Antibody variants against a DUF1491 domain-containing protein

The target is a DUF1491 domain-containing protein from Alphaproteobacteria.

Target sequence: MQPRLKAGLWVRGQIAICQSNLITAMVAHKGNEDAGAVLLKLNRFEGGCFVYSRVTTFDGDLGWMLVAGGPDGDRETEFACDEYWRKQVGFDPDVWVLEIEDHKAQYELDAPIVDF

Starting antibody Fv, with each chain numbered sequentially: VH: QVQLVQSGAEVKKPGSSVKVSCKASGGTSNLYLVSWVRQAPGQGLEYLGWILSHNDKTKYNEKFKGRVTITADKSTSTAYMELSSLRSEDTAVYYCARFPAEDKKGYTPREYWGQGTMVTVSS VL: DVVMTQSPLSLPVTLGQPASISCRSSQSLVDSNGNTKLYWFQQRPGQSPRRLIYKVSTLDSGVPDRFSGSGSGTDFTLKISRVEAEDVGVYYCMQSLDGTGTFGQGTKLEIK

Folding the sequences together gives this model.
């Protein structure tokens, strides 16, 4: 089992990576610095809008699970993403929401996308 | 440290329904993936289904088609399993289990099991 | 449907001796990422089940190293190098490749 960065540090690291690649990244909601769960909104505009939750697989590996959105680049898809994360923040205000505007589809998740 | 606490034992008549609860405690609202497994007296383990609390996706064992419903209430950190049209062969201990989830503090992930709920179906 | 078949179903063992439990699946358990979704569980008398092994051979935290798992494709084995009194219970293999998962019938390990 590999050690995990504290949530706030991880988010700031991703923002720094995005800045060096000219990708707009912003904190849509600030969570708990140490123990906050992480949601990532990845907006690719015509390429879709996605919300990923950071998870651990059955086998102990880090992964990203799609929890809202999809590959359709319409406003309904982004609205579904925003509705999802706003609801999660309402339920758990300790959650972090990082929003990435990835016009050129250059952003890479730091772990595999997983499904159950 | 996550604990799963299940509702108490139940005695039911054939044809009725039972709803077993599974409450996650330990300070997190995140149920994540909750599985339901049963064990008839003297028998092996049998999977019923699971729910992914993030989006309420469920999957059910085809053996129980139409009789099992699994739900979750994130506000109370509680998952539920309802089995309808009960039969004598549904007499079993019913377990909930939560498979490993992201540990905000870096502890080793593992599954957690409830204590089990005995459901007895008798005429 | 994936069928999991264990043998033997009853396994009396002398303390300190090795034990071996076989599990066969009706189809390959390798997923699209190359992971083999085969697990071993232990259930001691009167207790909830406990996962011992995941990914065929990886021991869960706190599981003694006298336990080992091996196999590939459709044939898998759980071994205990030296059986101790605390190892009494029922052992299940399980797959989680498709659907809700499937347990084998269980192998009851007893001390002679």
């Amino acid at each position: 089992m590999q050690p995990r960065l504290k949530a706030g540090l991880w988010v700031r690291g991703q923002i720094a990576i995005c800045q060096s690649n000219l990708i707009t990244a912003m904190v849509a909601h600030k969570g708990n610095e140490d123990a906050g769960a992480v949601l990532l909104k990845l907006n690719r505009f015509e390429g879709g809008c996605f919300v990923y939750s950071r998870v651990t697989t059955f086998d102990g590996d880090l992964g990203w699970m799609l929890v809202a959105g999809g590959p359709d680049g319409d406003r309904e898809t982004e609205f579904a993403c925003d509705e999802y994360w706003r609801k999660q923040v309402g339920f758990d205000p300790d959650v972090w929401v990082l929003e990435i505007e990835d016009h050129k589809a250059q952003y890479e998740l730091d772990a595999p996308i997983v499904d159950f | 440290q996550v604990q799963l606490v299940q509702s108490g034992a139940e005695v039911k008549k054939p044809g009725s329904s039972v709803k077993v609860s599974c409450k996650a405690s330990g300070g997190t609202s995140n149920l994540y993936l909750v599985s339901w497994v049963r064990q008839a007296p003297g028998q092996g383990l049998e999977y019923l289904g699971w729910i992914l609390s993030h989006n309420d996706k469920t999957k059910y064992n085809e053996k129980f088609k139409g009789r099992v419903t699994i739900t979750a209430d994130k506000s109370t950190s509680t998952a539920y399993m309802e089995l309808s049209s009960l039969r004598s062969e549904d007499t079993a201990v019913y377990y909930c289990a939560r498979f490993p989830a992201e540990d905000k503090k870096g502890y080793t992930p593992r599954e957690y099991w409830g204590q089990g709920t005995m459901v007895t179906v008798s005429s | 449907d994936v069928v999991m078949t264990q043998s033997p179903l009853s396994l009396p063992v002398t303390l300190g001796q090795p034990a071996s439990i076989s599990c066969r699946s009706s189809q390959s358990l390798v997923d699209s990422n190359g992971n083999t979704k085969l697990y071993w569980f232990q259930q001691r008398p009167g207790q909830s089940p406990r996962r011992l092994i995941y990914k065929v051979s990886t021991l869960d935290s706190g599981v003694p190293d006298r336990f080992s798992g091996s196999g590939s494709g459709t044939d898998f084995t759980l071994k205990i190098s030296r059986v101790e009194a605390e190892d009494v219970g029922v052992y299940y293999c399980m797959q989680s490749l498709d659907g809700t998962g499937t347990f084998g019938q269980g192998t009851k390990l007893e001390i002679k």

All structures and binding outcomes here are computed predictions, not measurements.

What do heavy H54F and F99I do together? Predicted binding is weaker, so the starting design remains the incumbent. Heavy His54 hydrogen-bonds to target Ser53, which a phenylalanine side chain cannot do, and heavy Phe99 rests against target Phe58. The variant cannot be placed reliably on the target, so its own contacts are unknown.

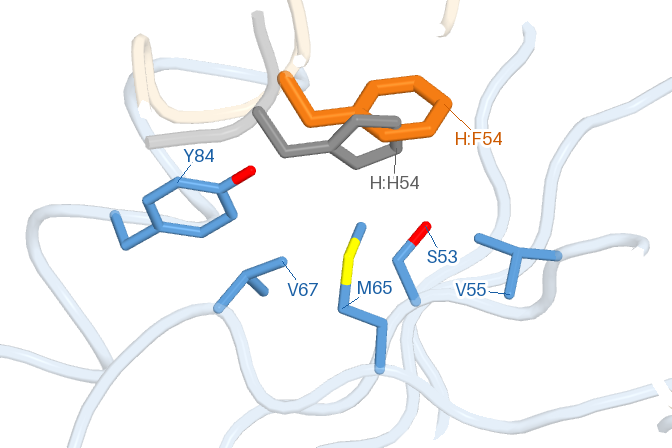
Heavy H54F is overlaid on the earlier pose, with the old side chain gray, the new one orange, and target Ser53, Met65, Val67 and Tyr84 blue. Each close-up shows one of several predicted models, with close polar atoms joined by dashes; only those that persist from model to model count as bonds in the text.

How do heavy D103L and K105F fare? Predicted binding is stronger, and this variant becomes the incumbent. Heavy Lys105 only grazes target Ala35, whereas phenylalanine nestles among target Leu5, Lys6, Ala7, Trp10, Val38 and Arg54. Heavy position 103 makes little contact before or after. Filling that partly hydrophobic pocket with a ring is a plausible explanation, though neither change is tested alone.

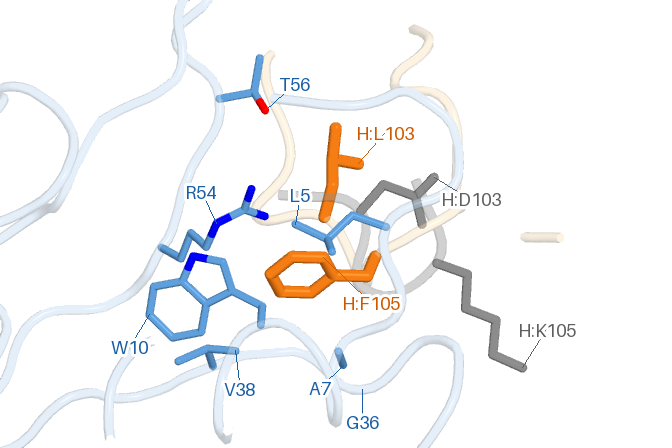
Heavy K105F and D103L appear near target Leu5, Trp10, Val38, Arg54 and Thr56, with the old binder overlaid on the new pose.

What comes of heavy H54L with K104R? Predicted binding is much stronger, and both changes are carried forward. Heavy Arg104 keeps the lysine's contact with target Ala37 and adds a salt bridge to target Asp92, while neighboring heavy Phe105 gains a backbone hydrogen bond with target Gly36. Heavy Leu54 retains the histidine's contact with target Val67 but not Met65. The new polar links may secure the loop, although the leucine could also contribute.

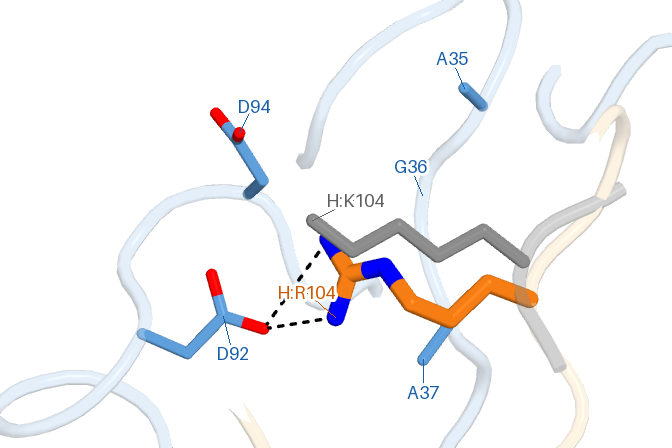
Heavy K104R is shown with target Gly36, Ala37, Asp92 and Asp94.

What is the effect of light K55H? It weakens predicted binding and is dropped. Light Lys55, in CDR-L2, lies against target Asp59 and forms a salt bridge with target Asp61. Histidine gains a hydrogen bond to Asp59 but loses the bridge, suggesting that this acidic loop prefers a long, positively charged partner to a mostly neutral ring.

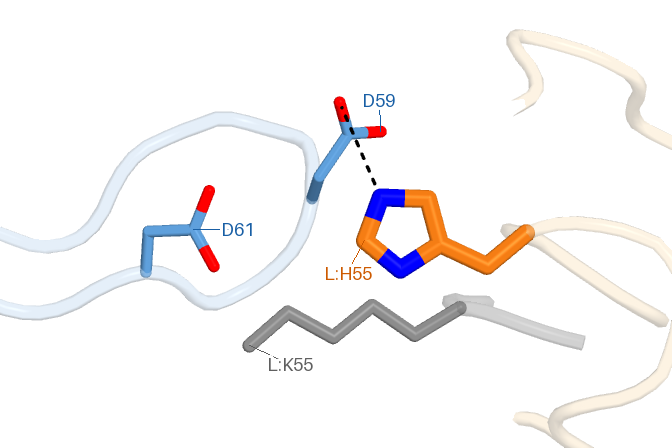
Light K55H is shown with target Asp59 and Asp61.

How does the pair heavy L31F and L54T compare? Predicted binding is weaker, and the incumbent stays. In CDR-H1, Phe31 presses against target Ser53, Val55, Met65 and Val67, which leucine only brushes. In CDR-H2, Thr54 gives up the contact with target Val67. Either change could be responsible, and added contact at one position does not guarantee a better design.

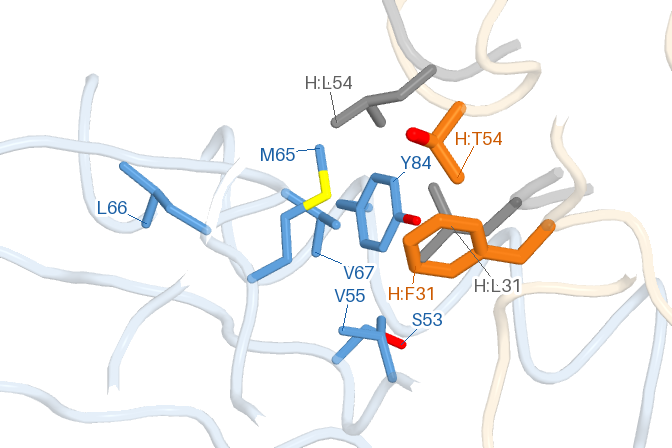
Heavy L31F and L54T appear beside target Ser53, Val55, Met65, Val67 and Tyr84.

What happens with light Y39N? Predicted binding is about the same, and the change is not kept. Light Tyr39, in CDR-L1, sits against target Phe58 and Asp59 and hydrogen-bonds to the latter. The shorter asparagine scarcely reaches Asp59. The contacts do not explain why this loss is tolerated.

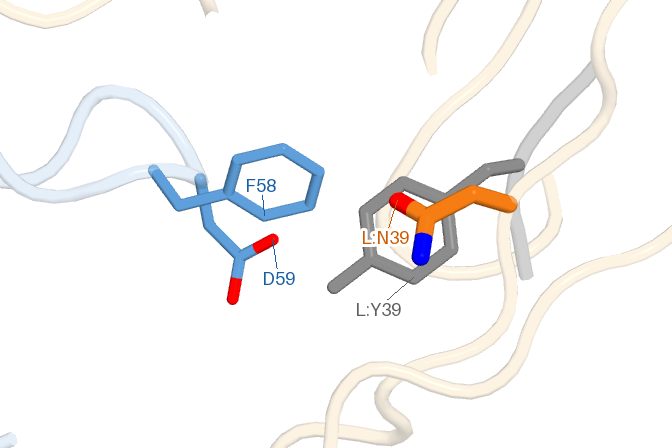
Light Y39N is shown with target Phe58 and Asp59.

What does heavy L31N do? It strengthens predicted binding and joins the incumbent. Heavy Leu31 merely skims target Ser53, Val55, Met65 and Val67, while asparagine hydrogen-bonds to Gln88 on a target helix. As the only change, it earns the credit, probably because a defined polar contact is worth more here than a loosely fitted hydrophobic group.

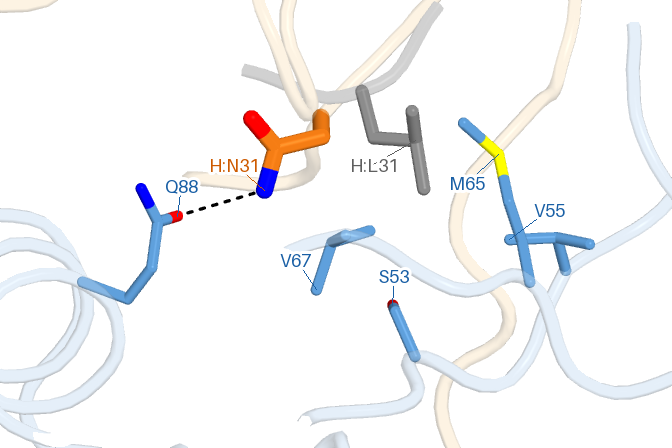
Heavy L31N appears with target Ser53, Val55, Met65, Val67 and Gln88.

Where do heavy F99N and R104Y lead? They give weaker predicted binding and are set aside. Heavy Asn99 still touches target Phe58, but without an aromatic ring. Heavy Tyr104 lies along target Gly36, Ala37 and Asp92, replacing the salt bridge to Asp92 with a hydrogen bond. The cost could come from losing the ring, the charge or both.

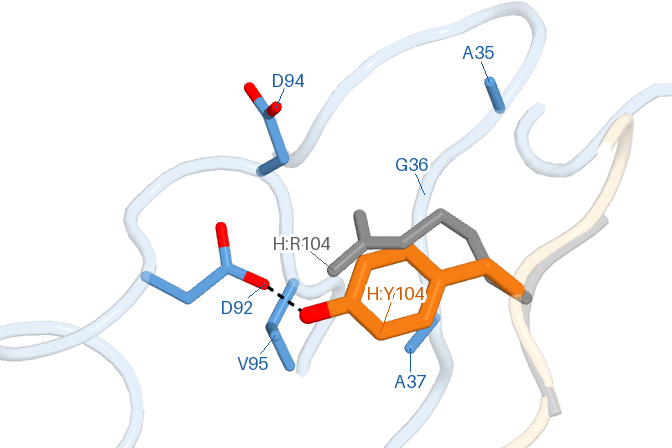
Heavy R104Y is shown with target Gly36, Ala37, Asp92 and Asp94.

What about heavy P100D with R104K? Predicted binding is much weaker, so neither is kept. Heavy Lys104 preserves both the contact with target Ala37 and the salt bridge to target Asp92, so that bridge is not unique to arginine. Heavy Pro100 grazes target Thr56 and Phe116, while aspartate finds no lasting partner. The hydrogen bonds from heavy Asn31 to target Gln88 and from heavy Phe105 to target Gly36 also disappear. Proline's rigidity may help shape CDR-H3, but this variant does not isolate it.

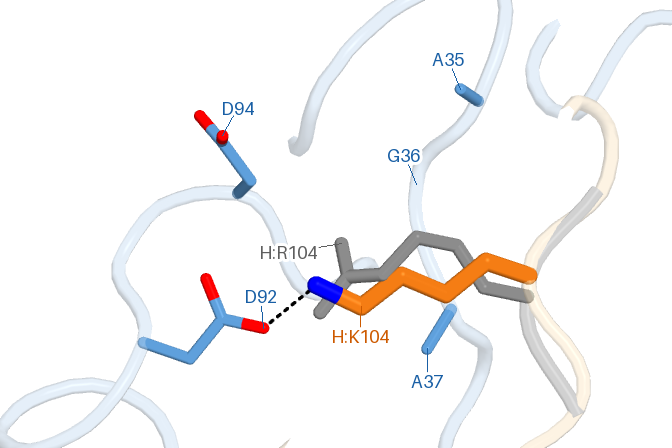
Heavy R104K appears beside target Gly36, Ala37, Asp92 and Asp94.

How do heavy A101G and L103D affect the design? Predicted binding becomes much weaker, and the incumbent holds. In the incumbent, heavy Ala101 and Leu103 pair their backbones with Thr56 and Arg54, respectively, on a target strand. The alanine also touches target Phe116, and the leucine now lies across target Arg54, Val55 and Thr56. Flexible glycine and charged aspartate might unsettle this arrangement, but the variant yields no dependable model in which to check.

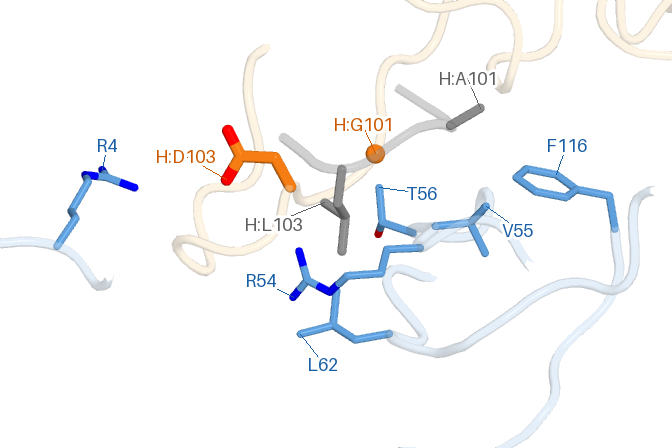
Heavy L103D and A101G are overlaid on the earlier pose near target Arg54, Val55, Thr56 and Phe116.

What follows from heavy F99M and T108Q? Predicted binding is weaker, and both are discarded. Heavy Met99 loses the phenylalanine's contact with target Phe58, while heavy position 108 has no persistent contact with either side chain. Loss of the aromatic pairing is a reasonable inference, though an indirect effect of the glutamine remains possible.

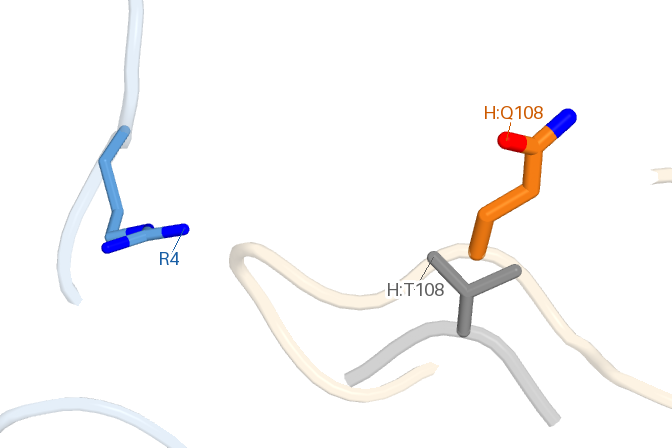
Heavy T108Q is shown with target Arg4.

How does light Y39N fare now that the incumbent carries heavy Asn31? This time predicted binding is weaker, and tyrosine stays. Asparagine again gives up close contact with target Phe58 and Asp59, including the hydrogen bond. Light Asn35 and Lys37 gain polar links to target Asp61, but light Asp31 also comes near that like charge. The same change can evidently rank differently in a slightly different design.

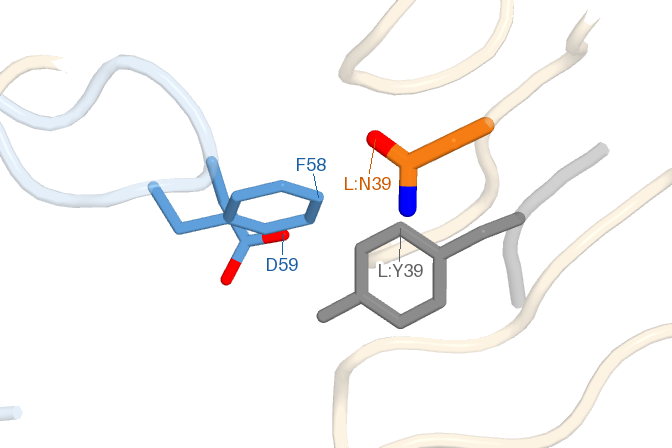
Light Y39N appears beside target Phe58 and Asp59.

What results from heavy A101V with T108S? Predicted binding is much weaker, leaving the incumbent in place. Like alanine, heavy Val101 bonds to the backbone of target Thr56 and touches target Phe116, and heavy position 108 still has no stable partner. Branched valine might strain the loop, but the contacts do not account for so large a drop.

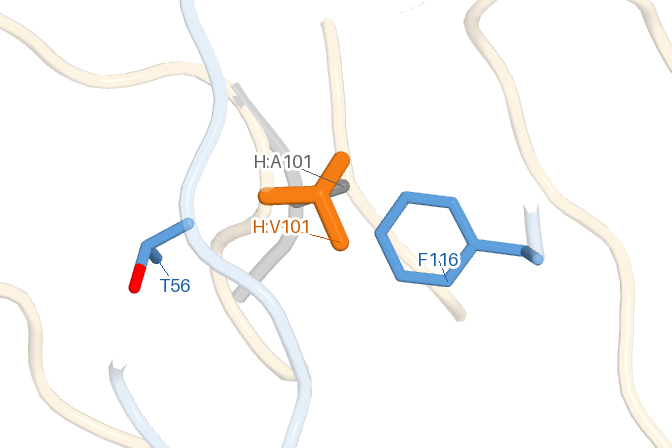
Heavy A101V is shown with target Thr56 and Phe116.

What do heavy L54R and R104S bring? They make predicted binding much weaker and are not adopted. Heavy Ser104 loses the arginine's contact with target Ala37 and its salt bridge to target Asp92. Heavy Arg54 leaves target Val67 to lie against Met65 and Tyr84, and it hydrogen-bonds to target Gln88 as heavy Asn31 loses its own bond there. Both the missing bridge and competition for Gln88 may matter.

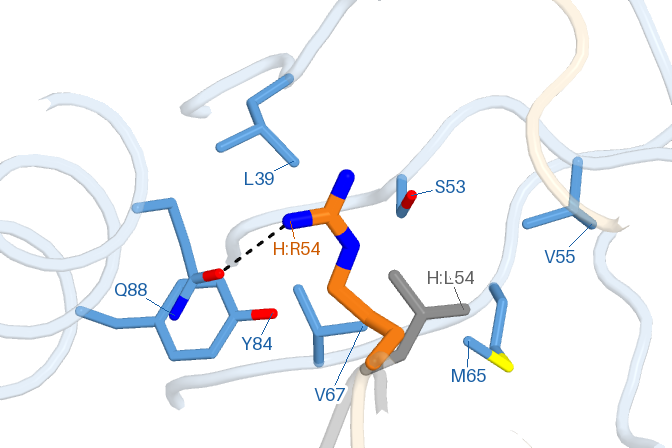
Heavy L54R appears with target Met65, Val67, Tyr84 and Gln88.

How do heavy S29G and L52F turn out? Predicted binding is much weaker, and neither is retained. Heavy Ser29 rests against target Asp92, which glycine hardly reaches. Heavy Phe52 meets target Met65 and Phe116 just as leucine does, yet heavy Asn31 loses its bond to target Gln88 and the light chain loses some contact with target Asp59 and Gly60. A bulkier side chain or a looser CDR-H1 may shift the fit.

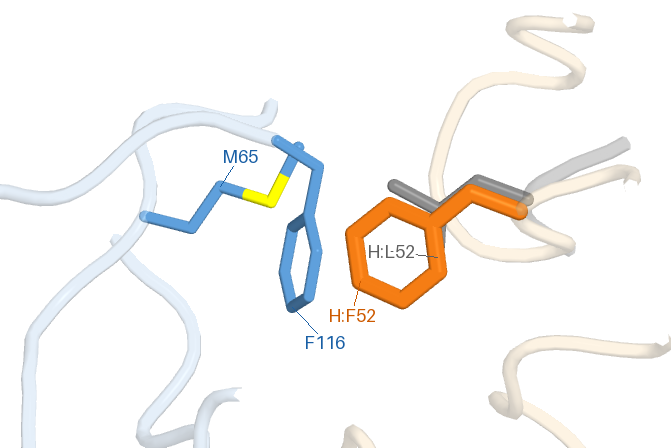
Heavy L52F is shown with target Met65 and Phe116.

Which design ranks best overall? It is the variant carrying heavy L31N, H54L, D103L, K104R and K105F, with the light chain unchanged. Its predicted binding is much stronger than that of the start, and its interface is modelled with confidence.

Its sequence is: VH: QVQLVQSGAEVKKPGSSVKVSCKASGGTSNNYLVSWVRQAPGQGLEYLGWILSLNDKTKYNEKFKGRVTITADKSTSTAYMELSSLRSEDTAVYYCARFPAELRFGYTPREYWGQGTMVTVSS VL: DVVMTQSPLSLPVTLGQPASISCRSSQSLVDSNGNTKLYWFQQRPGQSPRRLIYKVSTLDSGVPDRFSGSGSGTDFTLKISRVEAEDVGVYYCMQSLDGTGTFGQGTKLEIK

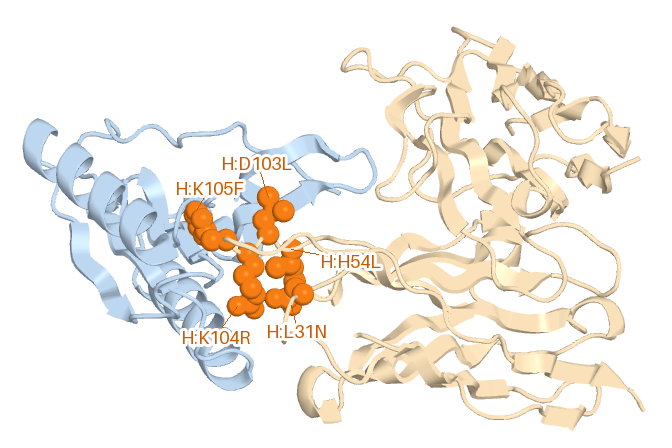
The whole final complex shows the target in pale blue, the binder in pale orange, and side chains that differ from the start as orange spheres.

What does this target want from a binder? The predictions favor a CDR-H3 whose backbone pairs with target Arg54, Thr56 and Gly36. Along that heavy-chain loop, they favor aromatic Phe99 against target Phe58, rigid Pro100, small Ala101, hydrophobic Leu103 over the target strand, positive Arg104 beside target Asp92, and aromatic Phe105 in the pocket by target Trp10. Elsewhere on the heavy chain, they favor leucines at 52 and 54, against target Met65 and Val67. These preferences all rest on paired changes.

Single changes give firmer support to polar heavy Asn31 facing target Gln88, positive light Lys55 facing target Asp61 and, in the best design, aromatic light Tyr39 against target Phe58 and Asp59. The predictions disfavor variants that remove the positive charges facing the target's acidic loops, take the ring from heavy position 99, replace heavy Pro100 or Ala101, or put bulkier residues at heavy positions 52 and 54.